A binder for this calcium-binding protein must cover a chemically mixed surface. The target's strands expose aliphatic and aromatic side chains with charged groups among them, and a partly polar loop and a helix lie alongside. The problem is to bury the nonpolar surface without stranding polar groups that lose their water.

Target sequence: MAAAVDLSPDGLLVIEGDADNNRIWVAQSRSGERLRVSIDGRSKDFPAANISLMKIFAGPGNDAVRVSRRVEIPTQIFGGDGHDRLAAGSGPTLIEGGDGRDRIRGGKGVNVLFGGAGNDRIVGGASTDYIIGGAGNDILRGGAGDDWIFGDATNSLPEGETDPLEYARRTMDVNRGDDIIHGGRGNDMVFAGHGNDRIRGGVGNDFLHGGGGNDRIRGERGDDELIGGAGNDDLRGGLGADVIRARDGEVDVIFADRLDELFVDDIDRIVRRGDGDSTDAGDALAASV

The starting design is a helical minibinder of 63 residues: MDERVKKLREKAEKLLAEGKAKTPEFVMTLMYFYDAIKELKDEKERSEMTDAFFELLTEGPTQ

In silico complex, binder last:
């Protein structure tokens, strides 16, 4: 398949790589009037006003796709197979990494970022972002804004199920991956899925769900809600008045302070924050059952 | 076409019309919608549904 760039009369700009390792760069003039598309050093210019949507298909190979931060055009980027590096501009952007170890960077606009299969690294950037790591051991950062972060791929919703959110809360993703997730600033929603995950909420009032497996969850700053899920979890609310839920019938270790509200089992170990001594038996809070 | 694609699209559209964009219910509905889209076999249909998904997620209330 040969590389191609085509602008349709209705404003759809389609950019296609070939099977080689492509470098695709979309830049915009300082005036904003011209858009330059470069594929492997060959470029073509377009009037930016004629473009309402860009679709970039990098194809197989280890590709690099970069949309300049000056570009505010809504964009869809598909990495394909291979280890891709994909960077959004400032418009609303969908990125699908595909198979392989991908690096994905969102921009200032609303981003929907899918890692796909493989061990991916995703940074959302500013604004509300939606990040799905997919299969594999992923590193996910929300950045600024109120972000939604899913460590694993979601499974298809079963026929007859009418409440997607409640189904997500009840079930664990069948895909396994040990993920590293950092919400960043803002009030973030994190669902790590299966695997032994490490989750940090960051700054803001975060919701952090470990899912299945043995998870390490840190709320950090703000009033956070931590849900360990199934498995033996290590839960720390951090600063602020946190809600920690660990009623799963398995042994969890919960590091709490006086501001925190705990919903735990009898078999969970509660460690109070004192002068940094987690073993001070005099500081232990009564477990809630 | 997979009936899940149709049902999930309709649920997302209803939630958007009810002013429920950026709620957990809307977001999870959209994520399951995209999963169902990826299972479609016809490439043109898959592309059209991906556009619909993108529009739903990006045209919700921004203010």
């Amino acid at each position: 398949m040969a590389a191609a760039v085509d602008l349709s009369p209705d404003g759809l700009l389609v950019i296609e790589g070939d099977a080689d390792n492509n470098r695709i760069w979309v830049a915009q003039s300082r005036s904003g009037e011209r858009l330059r598309v470069s594929i492997d050093g060959r470029s073509k210019d377009f009037p930016a006003a004629n473009i309402s949507l860009m679709k970039i298909f990098a194809g197989p190979g280890n590709d690099a796709v970069r949309v300049s931060r000056r570009v505010e055009i809504p964009t869809q980027i598909f990495g394909g197979d291979g280890h891709d590096r994909l960077a959004a501009g400032s418009g609303p952007t969908l990125i699908e990494g595909g198979d392989g170890r991908d690096r994905i960077r969102g921009g200032k606009g609303v981003n929907v970022l899918f890692g796909g299969a493989g061990n991916d690294r995703i940074v959302g950037g500013a604004s509300t972002d939606y990040i799905i790591g997919g299969a594999g051991n992923d590193i996910l950062r929300g950045g600024a804004g109120d972000d939604w972060i899913f460590g694993d791929a979601t499974n298809s919703l079963p026929e007859g199920e009418t409440d997607p959110l409640e189904y997500a809360r009840r079930t664990m993703d069948v895909n396994r991956g040990d993920d590293i997730i950092h919400g960043g600033r803002g009030n973030d929603m994190v669902f790590a899925g299966h695997g032994n995950d490490r989750i940090r909420g960051g700054v803001g009032n975060d919701f952090l769900h470990g899912g299945g497996g043995n998870d390490r969850i840190r709320g950090e700053r703000g009033d956070d809600e931590l849900i360990g899920g199934a498995g033996n979890d290590d839960l720390r609310g951090g600063l602020g008045a946190d809600v920690i839920r660990a009623r799963d019938g398995e042994v969890d270790v919960i590091f709490a302070d006086r501001l925190d509200e705990l919903f735990v089992d009898d078999i969970d170990r509660i460690v109070r924050r004192g002068d940094g001594d987690s073993t001070d038996a005099g500081d232990a809070l009564a477990a809630s059952v | 076409m997979d009936e899940r694609v149709k049902k999930l699209r309709e649920k997302a559209e209803k939630l958007l019309a009810e002013g429920k964009a950026k709620t957990p219910e809307f977001v999870m509905t959209l994520m399951y919608f995209y999963d169902a889209i990826k299972e479609l076999k016809d490439e043109k249909e898959r592309s059209e549904m991906t556009d619909a998904f993108f529009e739903l997620l990006t045209e919700g209330p921004t203010q």

All structures and changes in binding described here are predictions, not measurements. Each round ranks a variant against the parent sequence, meaning the best design up to that point.

## Round 1: T23V

T23V is predicted to be strongly destabilizing for binding and is set aside. The binder's loop residue T23 only grazes target W148, and the variant cannot be placed reliably, so contacts do not explain the loss. Valine replaces a hydroxyl with a methyl, and that hydroxyl may be needed to cap the start of helix 2.

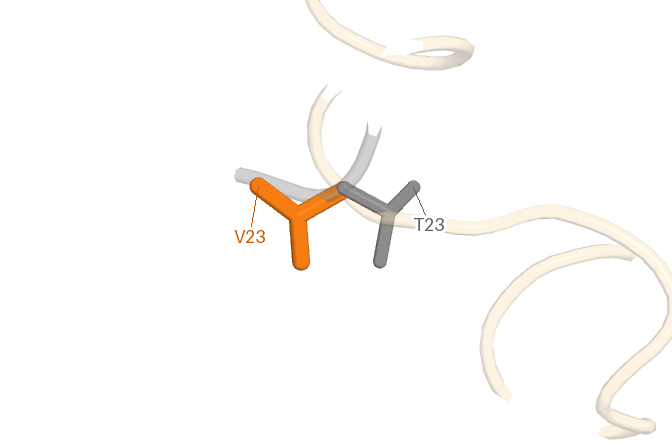
T23V is laid onto the parent's pose, with the old side chain gray and the new one orange; target residues, blue in other close-ups, are too distant to appear. The close-ups each come from a single predicted structure, whose polar contacts are dashed; the text counts only contacts that most of the models share.

## Round 2: T29L

The T29L variant's affinity is estimated to be close to that of the parent sequence, which stays. On helix 2, leucine rests against target P164, which threonine hardly reaches. However, binder K11 loses its contacts with target T162 and P164, so gain and loss may cancel.

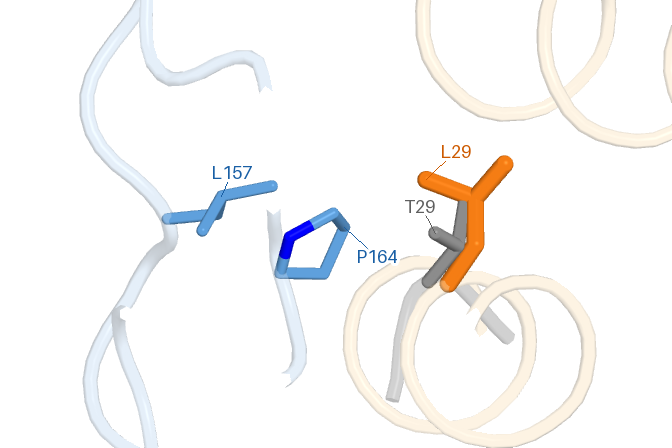
T29L is shown with target L157 and P164.

## Round 3: D35N

D35N is computed to be neutral for binding and is not kept. Aspartate on helix 2 hydrogen-bonds to target T154, while asparagine bonds to that residue's backbone and to target S156. The negative charge itself appears dispensable.

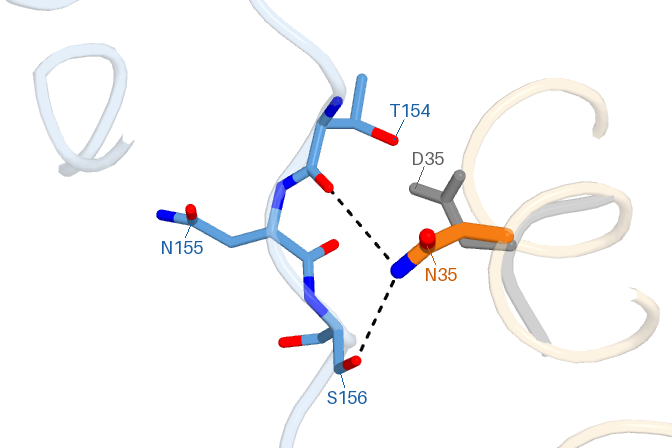
D35N is shown beside target T154, N155 and S156.

## Round 4: M28Y

Carrying M28Y, the design is expected to bind more strongly than the parent sequence, and the substitution is carried forward. Both side chains reach from helix 2 to target F150, L165 and A168, but tyrosine trades target P164 for T154. Binder V27 and Y32 also gain contacts, although M31 leaves target F150. A broad, rigid ring plausibly fills this largely nonpolar space better than methionine does.

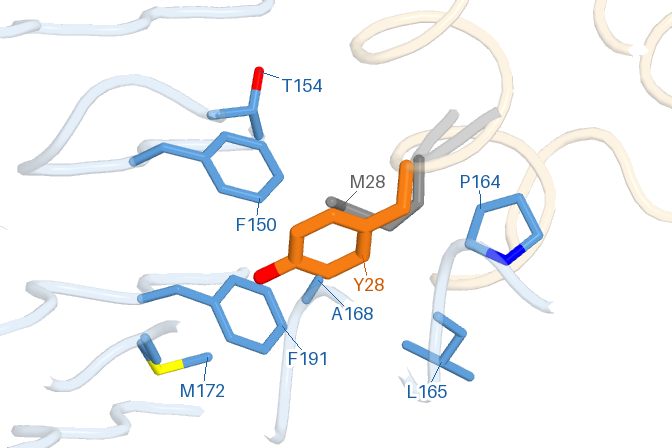
M28Y is shown among target F150, T154, P164, L165 and A168.

## Round 5: Y34R+F54G+L57V

The predicted verdict on Y34R+F54G+L57V is a severe destabilization of binding, so the parent sequence stands. In the parent, Y34 hydrogen-bonds to target E96 and lies against F114, while F54 and L57 on helix 3 cover a patch including target L94, V112 and Y130. The variant has no dependable bound model. Loss of nonpolar bulk and glycine's poor helix propensity are likely causes, but no single substitution can be blamed.

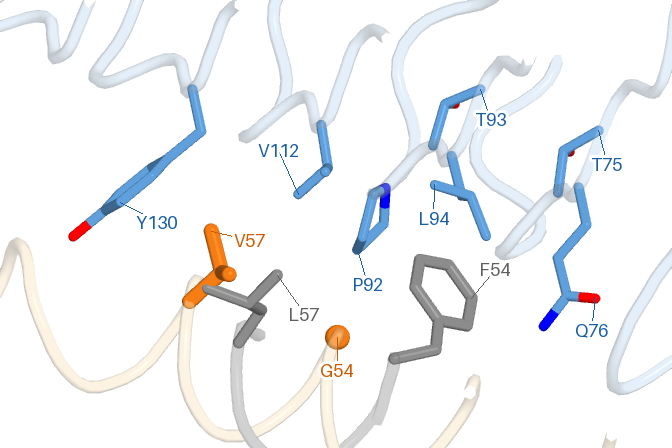
F54G and L57V are shown with target Q76, P92, L94, V112 and Y130.

## Round 6: K22Q

The K22Q variant's estimated affinity is higher than that of the parent sequence, which it replaces. Lysine in the binder's loop merely brushes target W148, whereas glutamine hydrogen-bonds to both Y130 and W148. Its amide can accept as well as donate hydrogen bonds, which probably suits the polar edges of these rings.

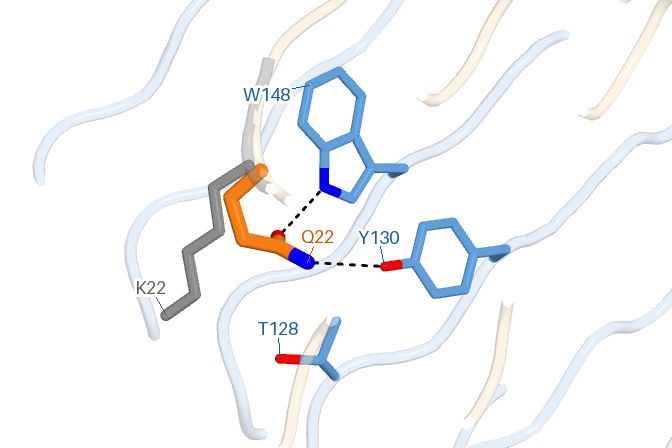
K22Q is shown near target T128, Y130 and W148.

## Round 7: Y32R

Y32R is modelled as highly unfavorable for binding and is dropped. The tyrosine on helix 2 spans the target's T154 to L157 loop and its helical residues P164, Y167 and A168. Arginine keeps only S156 and L157, adding a hydrogen bond to the L157 backbone, while binder R4 and L8 lose their hold on that residue. The new bond apparently cannot repay the loss of broad aromatic packing.

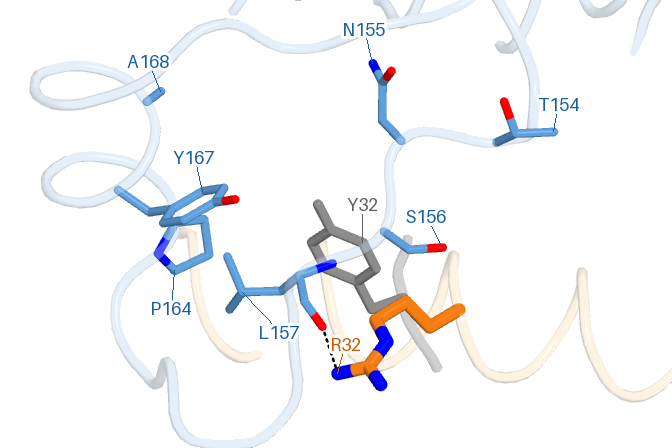
Y32R is shown with target T154 to L157, P164, Y167 and A168.

## Round 8: T29M+D35N+D51Y

With T29M+D35N+D51Y, the design is predicted to be a weaker binder than the parent sequence, which is retained. M29 keeps threonine's contact with target P164, but N35 makes no hydrogen bond to target T154 here. On helix 3, Y51 gives up aspartate's salt bridge to target K55 and hydrogen bond to Q76, meeting target S52 and L53 instead. The lost charge pair is a reasonable suspect, since D35N alone is neutral in round 3, but this round does not isolate it.

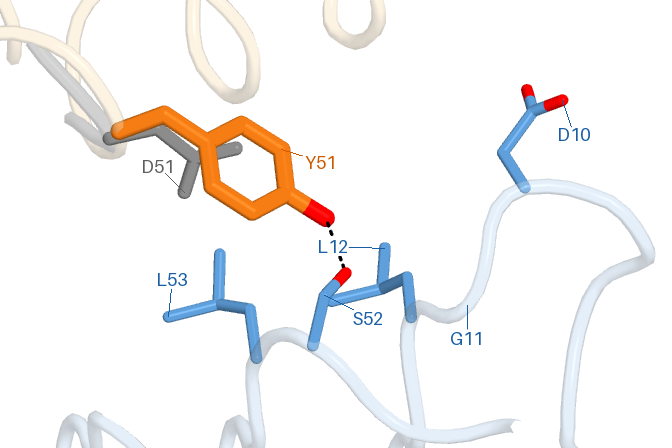
D51Y is shown near target S52 and L53, with the old binder laid onto the new pose.

## Round 9: Q22L

Q22L is computed to destabilize binding greatly, so glutamine stays. Leucine cannot form the amide's hydrogen bonds to target Y130 and W148, and it only skims those rings and T128. Together with the lysine result, this suggests that the position rewards well-placed hydrogen bonds more than charge or hydrophobicity.

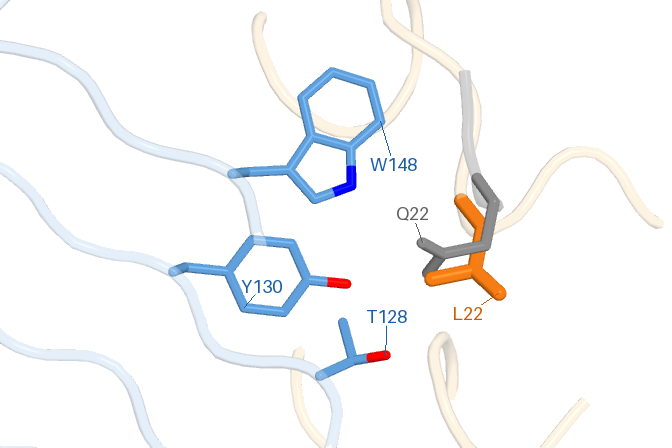
Q22L is shown beside target T128, Y130 and W148.

## Round 10: L8E

The L8E variant's affinity is estimated to be far below that of the parent sequence, and it is discarded. Leucine on helix 1 leans on target L157, while glutamate finds no lasting partner. Binder Q22 also loses its bond to target W148, and binder Y28 its contact with target T154. A charge at this nonpolar contact may unsettle the wider interface.

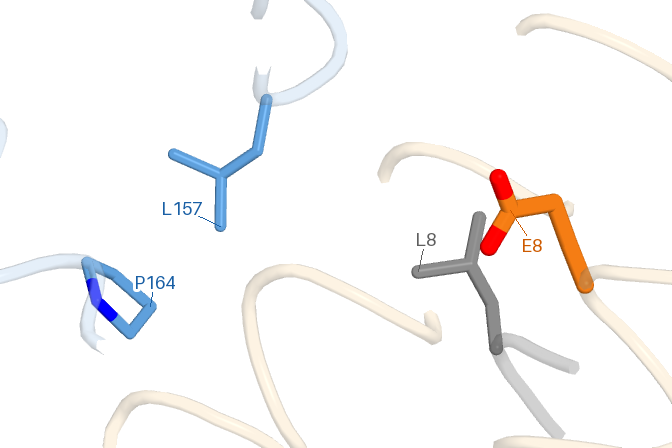
L8E is shown with target L157 and P164.

## Round 11: T29I+D35Y+F54Y

T29I+D35Y+F54Y is predicted to be very unfavorable for binding and is not adopted. In the parent sequence, T29 touches target P164, D35 hydrogen-bonds to target T154, and F54 covers the patch around target L94. No trustworthy arrangement emerges for the variant. All three side chains grow, so crowding is possible, but their effects cannot be separated here.

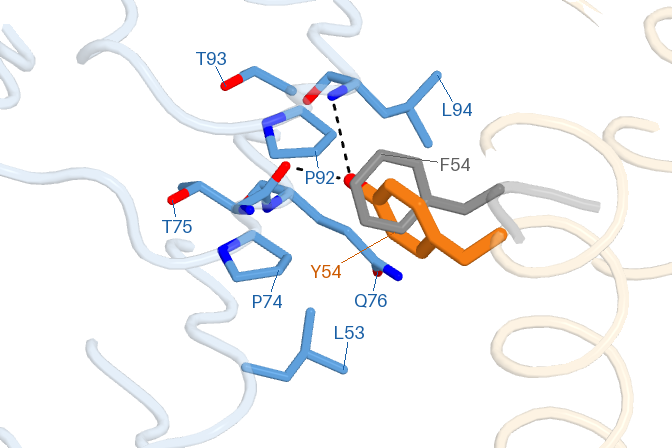
F54Y, one of the three substitutions, is shown with target L53, Q76, P92 and L94.

## Round 12: P61A

Carrying P61A, the binder is expected to hold the target more tightly, and it becomes the parent sequence. Alanine meets the same target residues as proline: V110, T128 and Y130. Elsewhere, binder P24 gains target F191, while binder Q22 loses its bond to target Y130. The local contacts do not explain the gain, but alanine restores a backbone NH and may let helix 3 end more regularly.

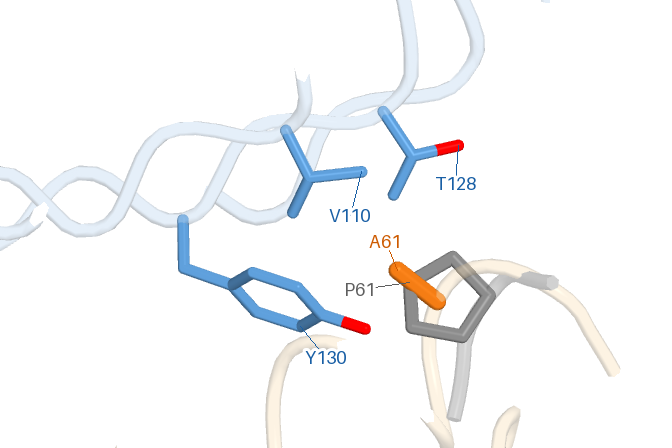
P61A is shown against target V110, T128 and Y130.

## Round 13: F54Y

On its own, F54Y is modelled as strongly destabilizing for binding and is rejected. Phenylalanine lies against target Q76, P92, T93 and L94. Tyrosine hydrogen-bonds to the target backbone at T75 and P92 and reaches P74, but leaves Q76 and L94. Satisfying the hydroxyl may pull the ring off its nonpolar seat, an effect that could also contribute in round 11.

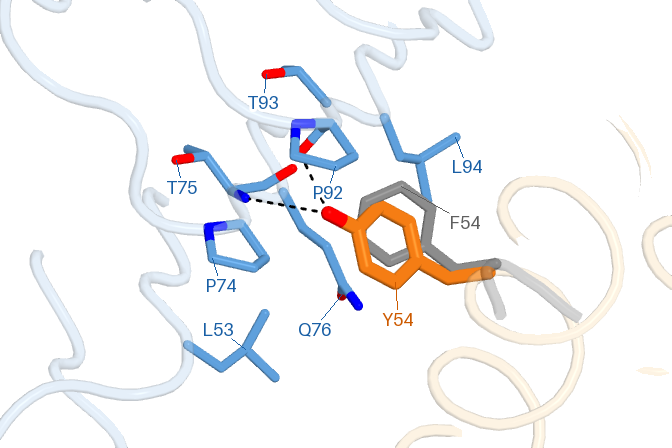
F54Y is shown among target P74, T75, Q76, P92, T93 and L94.

## Round 14: L57A

The L57A variant's estimated affinity is about that of the parent sequence, so leucine remains. Alanine on helix 3 keeps contact with target Y130 but loses V112. Meanwhile, binder F54 reaches target L53 and the backbone of binder A61 bonds to target Y130, which may compensate.

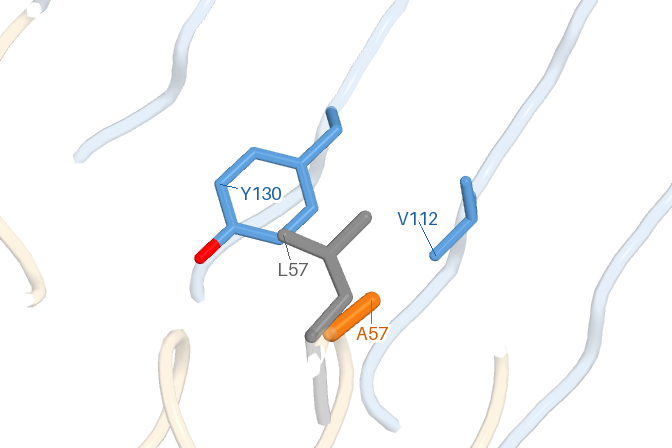
L57A is shown with target V112 and Y130.

## Round 15: M31L+F54M+T58V

M31L+F54M+T58V is computed to be favorable for binding, and all three substitutions are carried forward. On helix 2, L31 adds target F114 to methionine's contacts with I132, F150 and T154. On helix 3, M54 keeps target L94 and gains V112 while leaving Q76, P92 and T93, and binder V58 now covers target P92 as well as V110. The three seem to share out the nonpolar surface more effectively, though none can be credited alone.

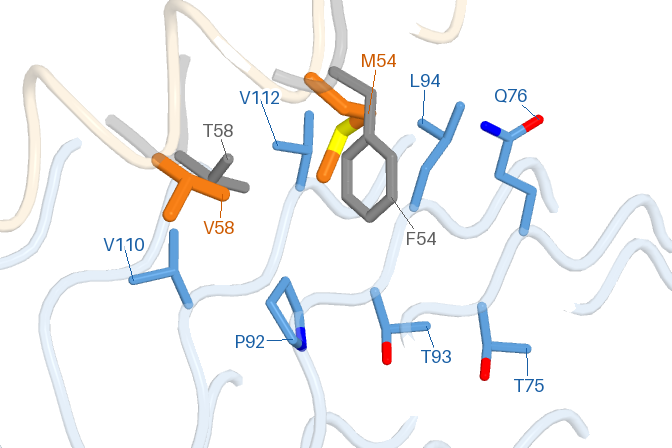
F54M and T58V are shown with target P92, L94, V110 and V112.

## Round 16: D35T

With D35T, the design is predicted to bind much like the parent sequence, which is kept. Threonine preserves the hydrogen bond to target T154 and touches N155, while binder Q22 loses its bond to target W148. As with asparagine, a small, uncharged polar side chain seems sufficient.

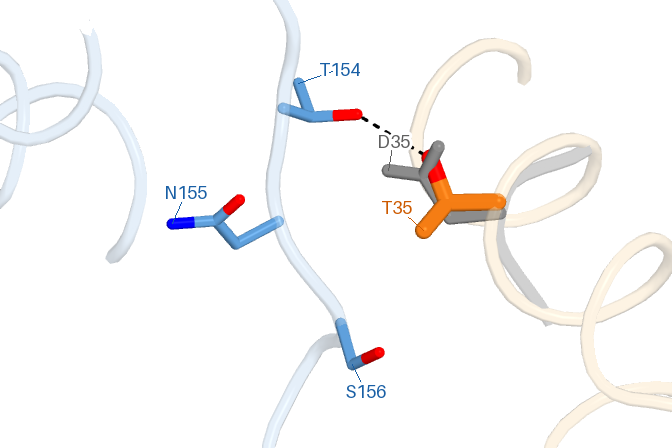
D35T is shown beside target T154, N155 and S156.

## Round 17: F53N

The computed verdict on F53N is a large destabilization of binding, and phenylalanine stays. F53 on helix 3 sits against target V112, whereas the variant yields no convincing complex. A small polar amide probably cannot replace the ring's packing, and it may also weaken the binder's own fold.

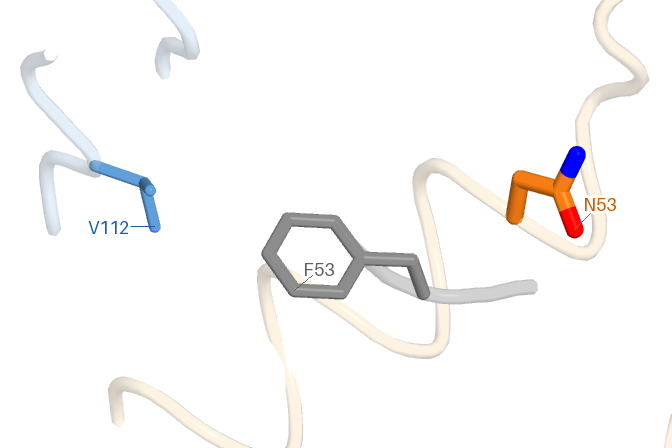
F53N is shown with target V112.

## What the target wants

The best design of the series carries K22Q+M28Y+M31L+F54M+T58V+P61A. Its predicted binding ranks far above that of the start, and its interface is modelled with confidence.

Final sequence: MDERVKKLREKAEKLLAEGKAQTPEFVYTLLYFYDAIKELKDEKERSEMTDAFMELLVEGATQ

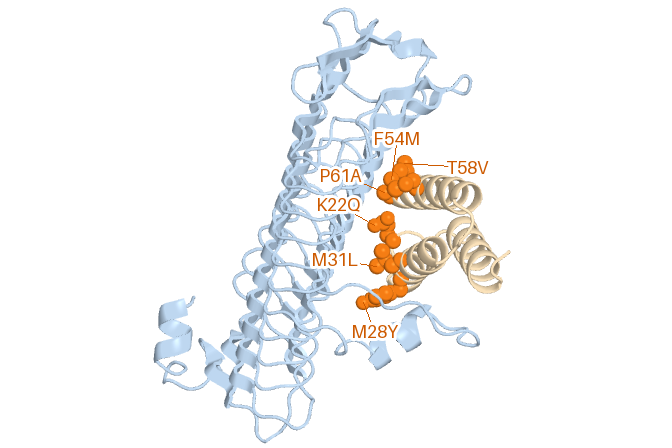
The whole final complex is shown with the target pale blue, the binder pale orange and the side chains that differ from the start as orange spheres.

The predictions favor an aromatic and aliphatic face on binder helix 2. Y28 and Y32 bridge the target's T154 loop and the helix bearing A168, while binder V27 and L31 cover the strands around target F150. On helix 3, they favor nonpolar side chains over target P92, L94, V110 and V112: the binder's F53, with M54 and V58 supported only as a set with L31. Alanine is preferred to proline at binder position 61, and leucine to glutamate at position 8.

Among polar contacts, the models favor glutamine at binder position 22, beside target W148. They also retain binder Y34 with target E96 and binder D51 with target K55, although neither is tested alone. Binder position 35 accepts small polar residues, 29 tolerates leucine, and 57 tolerates alanine.

The predictions argue against glutamate at binder position 8, arginine at 32 and asparagine at 53, and against making Q22 or T23 nonpolar. They also disfavor tyrosine at 54, where added hydrogen bonds appear to be a poor exchange for nonpolar packing.